The target is a bacterial DUF2283 domain-containing protein, and the starting design is an antibody Fv with a heavy chain (HC) and a light chain (LC).

Target: MKIQYDVEVDALYIEFRPLESGTAENKDLSEDVIANYGPDGKLAGLEILNASVVLGEKLHKVIVEVTPVQHTVQTA

Starting design: VH: DVQLKQSGSSLVQPSQSLSVTCTVSGFSLTDYAVHWVRQSPGKGLEWLGVILRGGETDYNAAFISRLSITKDNSKSQVFFKMNSLQARDTAIYYCARVMKDSFHSRALDYWGQGTSVTVSS VL: DIQVTQTPSSLSASLGGKVTITCKTSQDIEGFLAWYQHKPGKGPRLLIHYTSTLAPGIPSRFSGSGSGRDYSFSISNLEPEDIATYYCLQYYSGRTFGGGTKLEIK

Modelled complex:
């Protein structure tokens, strides 16, 4: 997963999968959010416009917190 | 309607300064960056610099020592100043808006009409 | 800095014909390339952005393609109004124009 922020236009791009230019089917999810679908119909990317407003001022750090795996106890 | 309207001087003596004002309408300078580009007979189109939404600037390294871009958001005006002009600076100077309809589409979509500048000896 | 080499520097073609202009870049620009038409007395006009996407109001006889470092622009069914100088612009990192291609129609 790749995250790109362009300071000039204040846009964030989240790339879930690589997509050839010009092959995306784009859908406006809201005024500031665009989903990019690949030819297979699956989500390939997400664009957030006006990203500093939508996400807040501090676009310097991304934190990924993974929920810890819990041991599952089988009971019969 | 998006428009960029330019003013400023058209005849400059060597070593003097050029000042061009770009007045924008149909969009806010708090939302869009504005770029400056010139077209000269010898070099075609040449990128000069940009002023970002927040007022920060970035300049072409070849011009950084003599270029200043500022703006007044409340007046919808961007000010271009270039010092120490020489004959090779004879060109048409443009302001242009960057599009932001998509992350992948950050081209210059609307341009001013141009300001013709001749540097005479 | 990303270098852009545009070829050819000039073209001459017949009405109704087709021309192709190429731009090569010094590094992969991931499709961040635009094409402009420039006529004397007017500001440049955006034709194509993101390699192949037509700008609003641009007819489909204008087309673009490419990837990586190699990009092409074509005009089919040439009309008298297509007499102009054409430029590519990379916008992956900074902004660099190609050297331009002057199109004449016989």
């Amino acid at each position: 997963m790749k995250i790109q922020y362009d300071v000039e236009v204040d846009a964030l791009y989240i790339e879930f999968r690589p997509l050839e230019s010009g092959t995306a089917e784009n859908k406006d999810l809201s005024e500031d959010v665009i989903a990019n679908y690949g030819p297979d119909g699956k989500l390939a990317g997400l664009e957030i416009l006006n990203a500093s407003v939508v996400l807040g001022e501090k676009l310097h750090k991304v934190i990924v917190e993974v929920t810890p795996v819990q041991h599952t106890v089988q009971t019969a | 309607d998006v428009q960029l309207k330019q003013s400023g001087s058209s005849l400059v003596q060597p070593s003097q300064s050029l000042s061009v004002t770009c007045t924008v309408s149909g969009f806010s300078l708090t939302d869009y960056a504005v770029h400056w580009v010139r077209q000269s007979p010898g070099k075609g189109l040449e990128w000069l610099g940009v002023i970002l939404r927040g007022g920060e600037t970035d300049y072409n390294a070849a011009f950084i020592s003599r270029l200043s871009i500022t703006k007044d958001n409340s007046k919808s005006q961007v000010f271009f100043k270039m010092n120490s002009l020489q004959a090779r600076d004879t060109a048409i100077y443009y302001c242009a808006r960057v599009m932001k309809d998509s992350f992948h589409s950050r081209a210059l979509d609307y341009w001013g009409q141009g300001t013709s500048v001749t540097v005479s000896s | 800095d990303i270098q852009v080499t545009q070829t050819p520097s000039s073209l001459s073609a017949s009405l109704g014909g087709k021309v192709t202009i190429t731009c090569k870049t010094s590094q992969d620009i991931e499709g961040f390339l635009a094409w402009y038409q420039h006529k004397p007395g007017k500001g440049p006009r955006l034709l194509i952005h993101y390699t192949s996407t037509l700008a609003p109001g641009i007819p489909s006889r204008f087309s673009g393609s490419g990837s990586g470092r190699d990009y092409s622009f074509s005009i089919s069914n040439l009309e008298p109004e297509d007499i102009a100088t054409y430029y590519c612009l990379q916008y992956y990192s900074g902004r660099t124009f190609g050297g331009g291609t002057k199109l004449e129609i016989k």

Nothing here is measured in a lab: every structure and every outcome is a computed prediction. Numbering runs sequentially along each chain, and binder residues carry an HC or LC prefix.

The Fv sits on an acidic loop of the target and the neighbouring strands. Target E8 lies against HC A33, HC L52 and HC V98, hydrogen-bonds with HC H35 and forms a salt bridge with LC R95. HC R53 pairs with target D10, and HC R106 with target D6. From CDR-H3, HC F103 and HC H104 rest on the strands around target Y13, while HC K100 reaches target V9 and N50. LC Y50 touches target S21, and LC E30 pairs with target K2.

What does HC S102->R/HC R106->I do to the starting design? The serine grazes target E47 and L49, while the arginine lies against target D6 and V9 and forms a salt bridge with the aspartate.

Prediction: The mutant ranks worse, and no reliable binding pose emerges. Isoleucine cannot pair with an acid, and arginine may be too large for HC 102, but either change could be responsible.

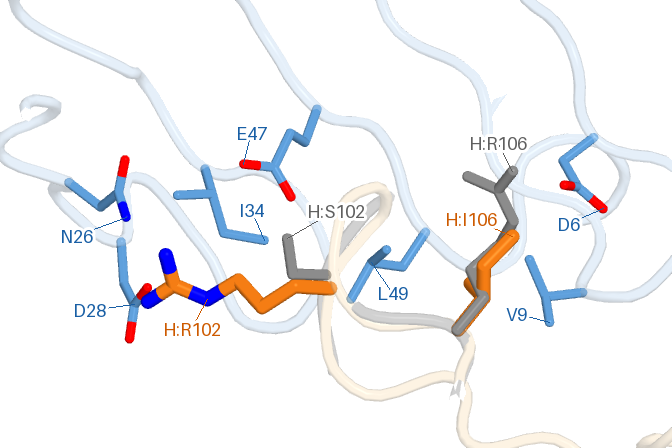
HC S102->R/HC R106->I near target D6, V9, E47 and L49, with old side chains gray, new ones orange and target residues blue. The close-ups each come from a single predicted structure, whose polar contacts are dashed; the text counts only contacts that most of the models share.

How does the starting design fare with HC H104->F/LC T53->D? The histidine rests on target Y13 and E47. The threonine, in CDR-L2, has no lasting contact with the target.

Prediction: Predicted binding is improved, and this mutant becomes the current lead. HC F104 keeps the histidine's partners, while LC D53 stays clear of the target. A less polar ring may pack better against tyrosine, although the pair does not isolate that effect.

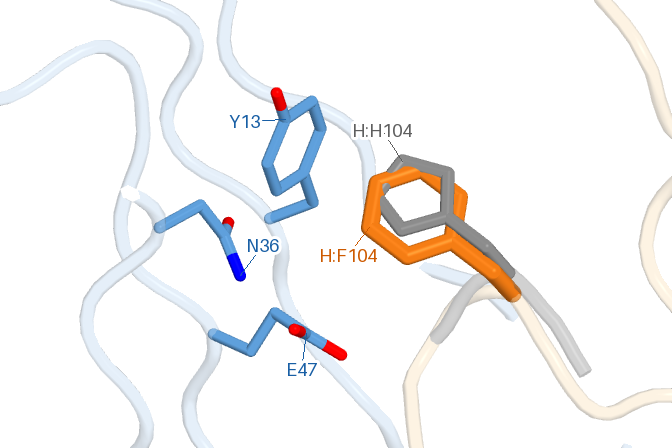
HC H104->F beside target Y13, N36 and E47.

What happens when the current lead takes HC R53->W/HC R106->S? These arginines, in CDR-H2 and CDR-H3, form salt bridges with target D10 and D6 respectively.

Prediction: The pair is predicted to diminish binding sharply, leaving the Fv without a convincing placement. Both replacements are neutral, so lost charge pairing with the acidic patch is a likely cause. The bulk of tryptophan may add to it.

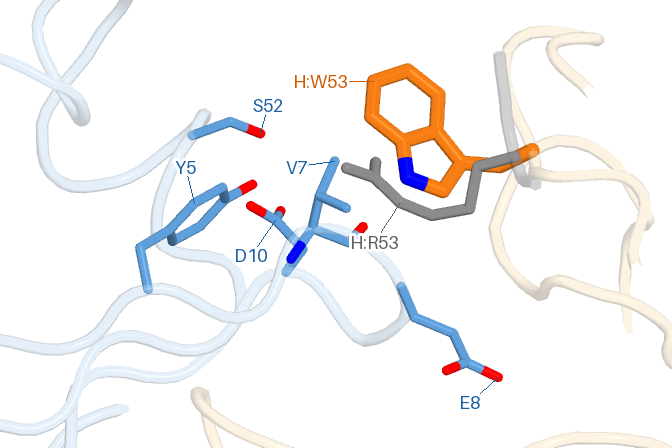
HC R53->W laid onto the earlier design's pose, near target V7, E8 and D10.

What is the effect of HC S102->H/LC Y50->N? The serine brushes target I34, E47 and L49, and the CDR-L2 tyrosine leans on target S21.

Prediction: This mutant ranks far worse, and its pose is too uncertain to read contacts from. Histidine may crowd the serine's site, or the smaller asparagine may give up useful packing.

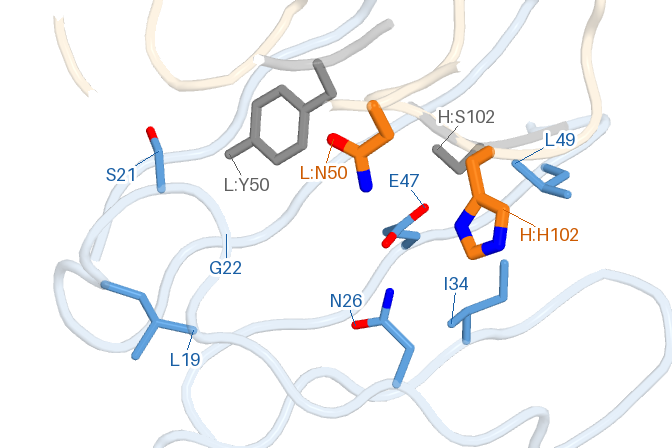
HC S102->H/LC Y50->N with target S21, I34, E47 and L49.

How do the CDR-H3 changes HC D101->T/HC R106->K play out? The aspartate only skims target I34 and L49. The arginine pairs with target D6 and touches target V9.

Prediction: Together they are predicted to boost binding greatly, and both are carried forward in the current lead. HC K106 preserves the salt bridge and packing, HC T101 still only skims the surface, and HC S102 gains a hydrogen bond to target E47. Removing a negative charge beside hydrophobic residues on an acidic target may help the loop settle, but the credit belongs to the pair.

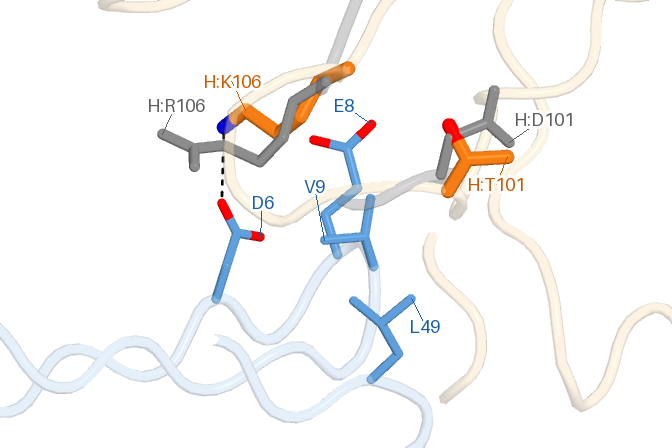
HC D101->T/HC R106->K near target D6, E8, V9 and L49.

Where does HC R53->K/HC K106->Q leave the design? In the current lead, the arginine pairs with target D10 and also hydrogen-bonds to the backbone of target V7. The lysine pairs with target D6.

Prediction: Predicted binding is much reduced. HC K53 keeps its salt bridge but loses the backbone bond, and HC Q106 offers target D6 only a neutral hydrogen bond. HC V98 also slips off target E8. A new salt bridge between HC E56 and target K58 apparently cannot make up for these losses.

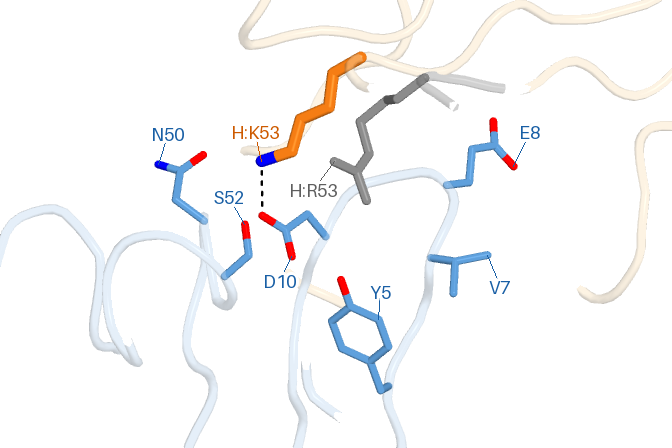
HC R53->K beside target V7, E8 and D10.

What follows from HC F103->L/LC R95->D? The phenylalanine spreads across target Q4, D6, A11, Y13 and E47, and makes a backbone hydrogen bond with the last. The CDR-L3 arginine pairs with target E8.

Prediction: The mutant ranks far below the current lead, with no dependable pose. Leucine lacks the broad ring, and aspartate would put negative charge beside target E8. Either could unseat the Fv.

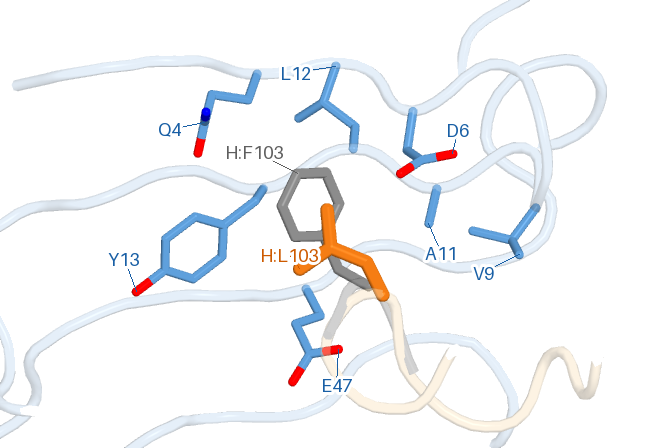
HC F103->L among target Q4, D6, A11, Y13 and E47.

What about HC T101->A/HC K106->R? The threonine lightly touches target I34 and L49, and the lysine contacts target V9 and pairs with target D6.

Prediction: A steep drop in binding is predicted. Alanine and arginine make much the same contacts as their predecessors, yet HC S102 loses its hydrogen bond to target E47. This suggests that the threonine, the lysine or both help position the loop, and that a salt bridge at HC 106 is not the whole story.

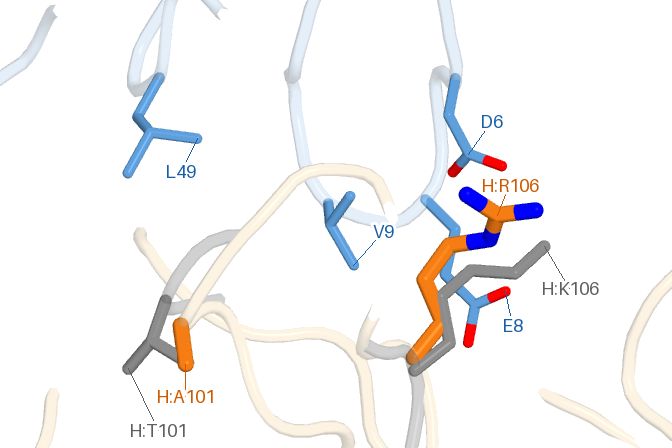
HC T101->A/HC K106->R near target D6, E8, V9 and L49.

How does the current lead respond to HC K106->E/LC G31->S? The lysine is the partner of target D6, while the CDR-L1 glycine just reaches target S21.

Prediction: It ranks far worse with these changes. HC E106 still touches target V9 but brings its negative charge close to target D6 and E8. That repulsion probably outweighs the new hydrogen bond from LC S31 to target S21.

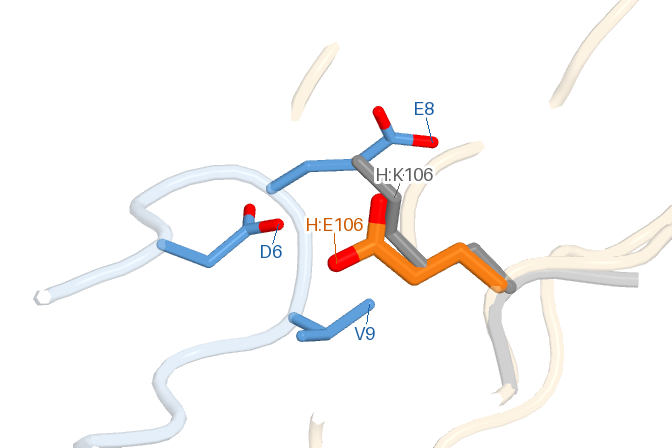
HC K106->E beside target D6, E8 and V9.

What comes of HC S102->Y/LC G31->N? The serine hydrogen-bonds to target E47, and the glycine has only a glancing contact with target S21.

Prediction: Predicted binding is greatly reduced, and the complex has no well-defined arrangement. Arginine, histidine and tyrosine at HC 102 all coincide with an uncertain pose, which suggests limited room, though each comes with another change.

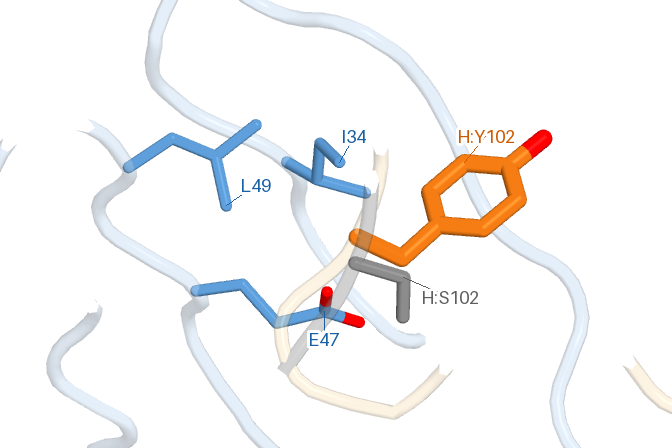
HC S102->Y near target I34, E47 and L49.

What does HC V50->A/HC R53->K bring in CDR-H2? The valine grazes target E8, and the arginine holds target D10 and the backbone of target V7.

Prediction: The changes are predicted to diminish binding. Alanine no longer reaches the target, and HC V98 loses touch with target V9. Lysine again keeps the salt bridge without the backbone bond, so arginine's branched, hydrogen-bonding tip seems to supply more than charge.

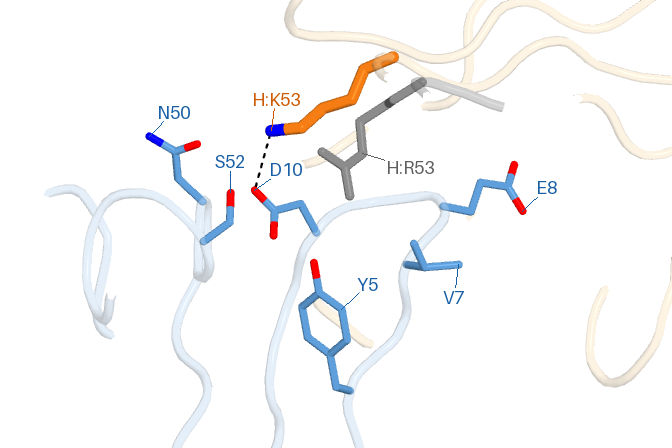
HC R53->K with target V7, E8 and D10.

What is the result of LC T51->A/LC D53->T? Neither CDR-L2 residue makes a persistent contact with the target.

Prediction: Predicted binding is essentially unchanged, and the current lead stays. The replacements also remain off the target. Since this mutant restores LC T53, it suggests that HC H104->F accounts for the gain those two positions made together.

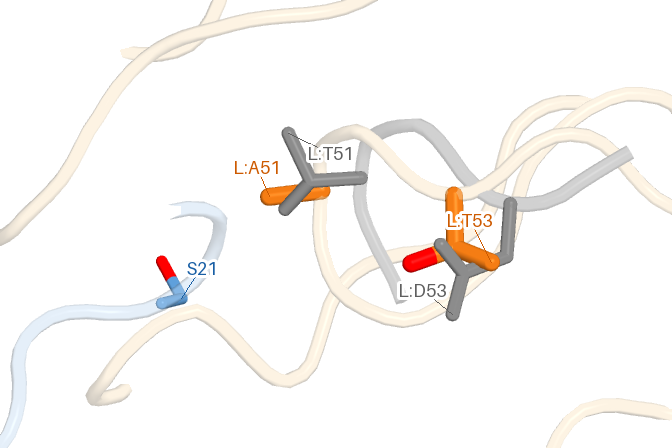
LC T51->A/LC D53->T with target S21.

How does HC L52->K/HC S102->N compare with the current lead? The CDR-H2 leucine lies against target E8, and the serine bonds to target E47.

Prediction: It ranks much worse. Lysine touches target E8 without forming a salt bridge, and asparagine only brushes target I34, E47 and L49. The lost hydrogen bond is a plausible cause, and a positive charge placed near an acid does not necessarily pair with it.

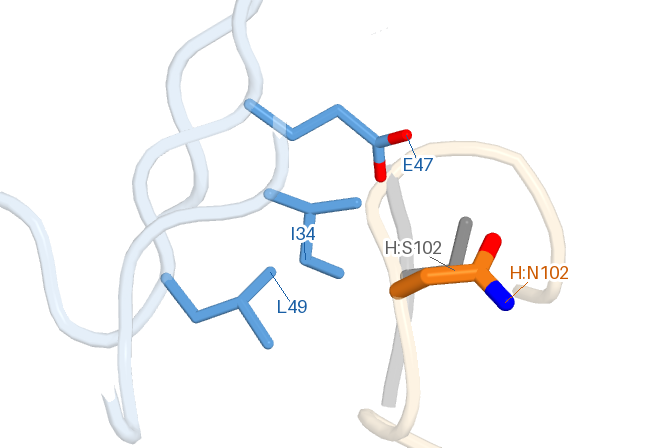
HC S102->N beside target I34, E47 and L49.

What happens with HC L52->H/HC K100->G? The leucine flanks target E8, and the CDR-H3 lysine packs against target V9.

Prediction: Binding is predicted to fall markedly. Histidine still contacts target E8, but glycine scarcely reaches target V9, and HC V98 loses that contact too. LC T51 gains a hydrogen bond to target S21. Poorer cover of the valine, perhaps with a floppier and less positive loop, could explain the drop.

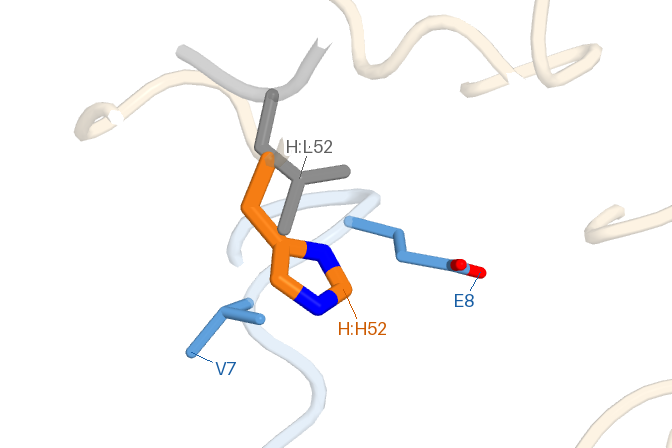
HC L52->H beside target V7 and E8.

How does HC H35->D/HC T101->V turn out? The CDR-H1 histidine hydrogen-bonds to target E8, and the threonine skims target I34 and L49.

Prediction: The mutant ranks worse. HC D35 sets a like charge near target E8, which picks up packing and a salt bridge with HC K106, perhaps softening the penalty. Valine touches as lightly as threonine, but HC S102 loses its bond to target E47, and HC V98 leaves target V9. Repulsion, a shifted loop or both may be responsible.

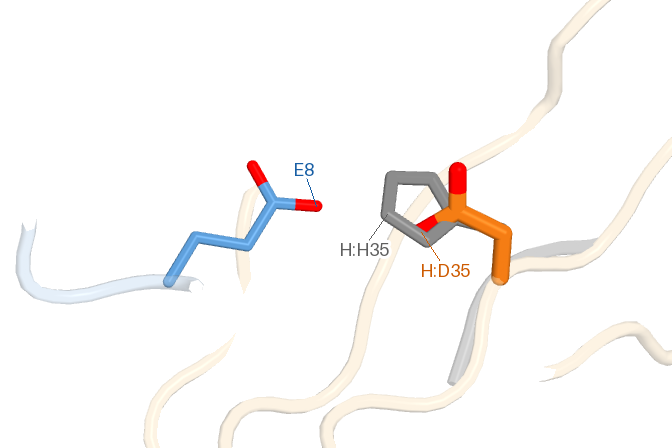
HC H35->D beside target E8.

The best design overall carries HC D101->T/HC H104->F/HC R106->K/LC T53->D. It ranks far better than the start, and its predicted interface is moderately confident.

Final design: VH: DVQLKQSGSSLVQPSQSLSVTCTVSGFSLTDYAVHWVRQSPGKGLEWLGVILRGGETDYNAAFISRLSITKDNSKSQVFFKMNSLQARDTAIYYCARVMKTSFFSKALDYWGQGTSVTVSS VL: DIQVTQTPSSLSASLGGKVTITCKTSQDIEGFLAWYQHKPGKGPRLLIHYTSDLAPGIPSRFSGSGSGRDYSFSISNLEPEDIATYYCLQYYSGRTFGGGTKLEIK

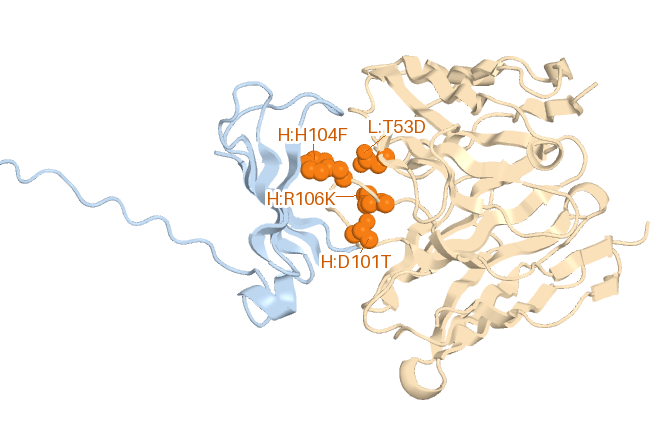
The final complex, with the target pale blue, the binder pale orange and side chains that differ from the start as orange spheres.

For this target, the predictions favor positive or hydrogen-bonding partners for the acidic patch: lysine at HC 106 for target D6, arginine at HC 53 for target D10 and the V7 backbone, and HC H35 and LC R95 for target E8. HC L52, HC V98 and HC K100 supply packing around target E8 and V9. On the strands, they favor phenylalanines at HC 103 and HC 104 against target Y13, with threonine at HC 101 and a small serine at HC 102 bonding to target E47. LC 51 and LC 53 appear tolerant.

Because every change is made in a pair, individual preferences remain inferences. The predictions argue against acids near target D6 and E8, neutral residues at HC 106, larger side chains at HC 102, and trading the central contacts for new bonds at the edge of the site.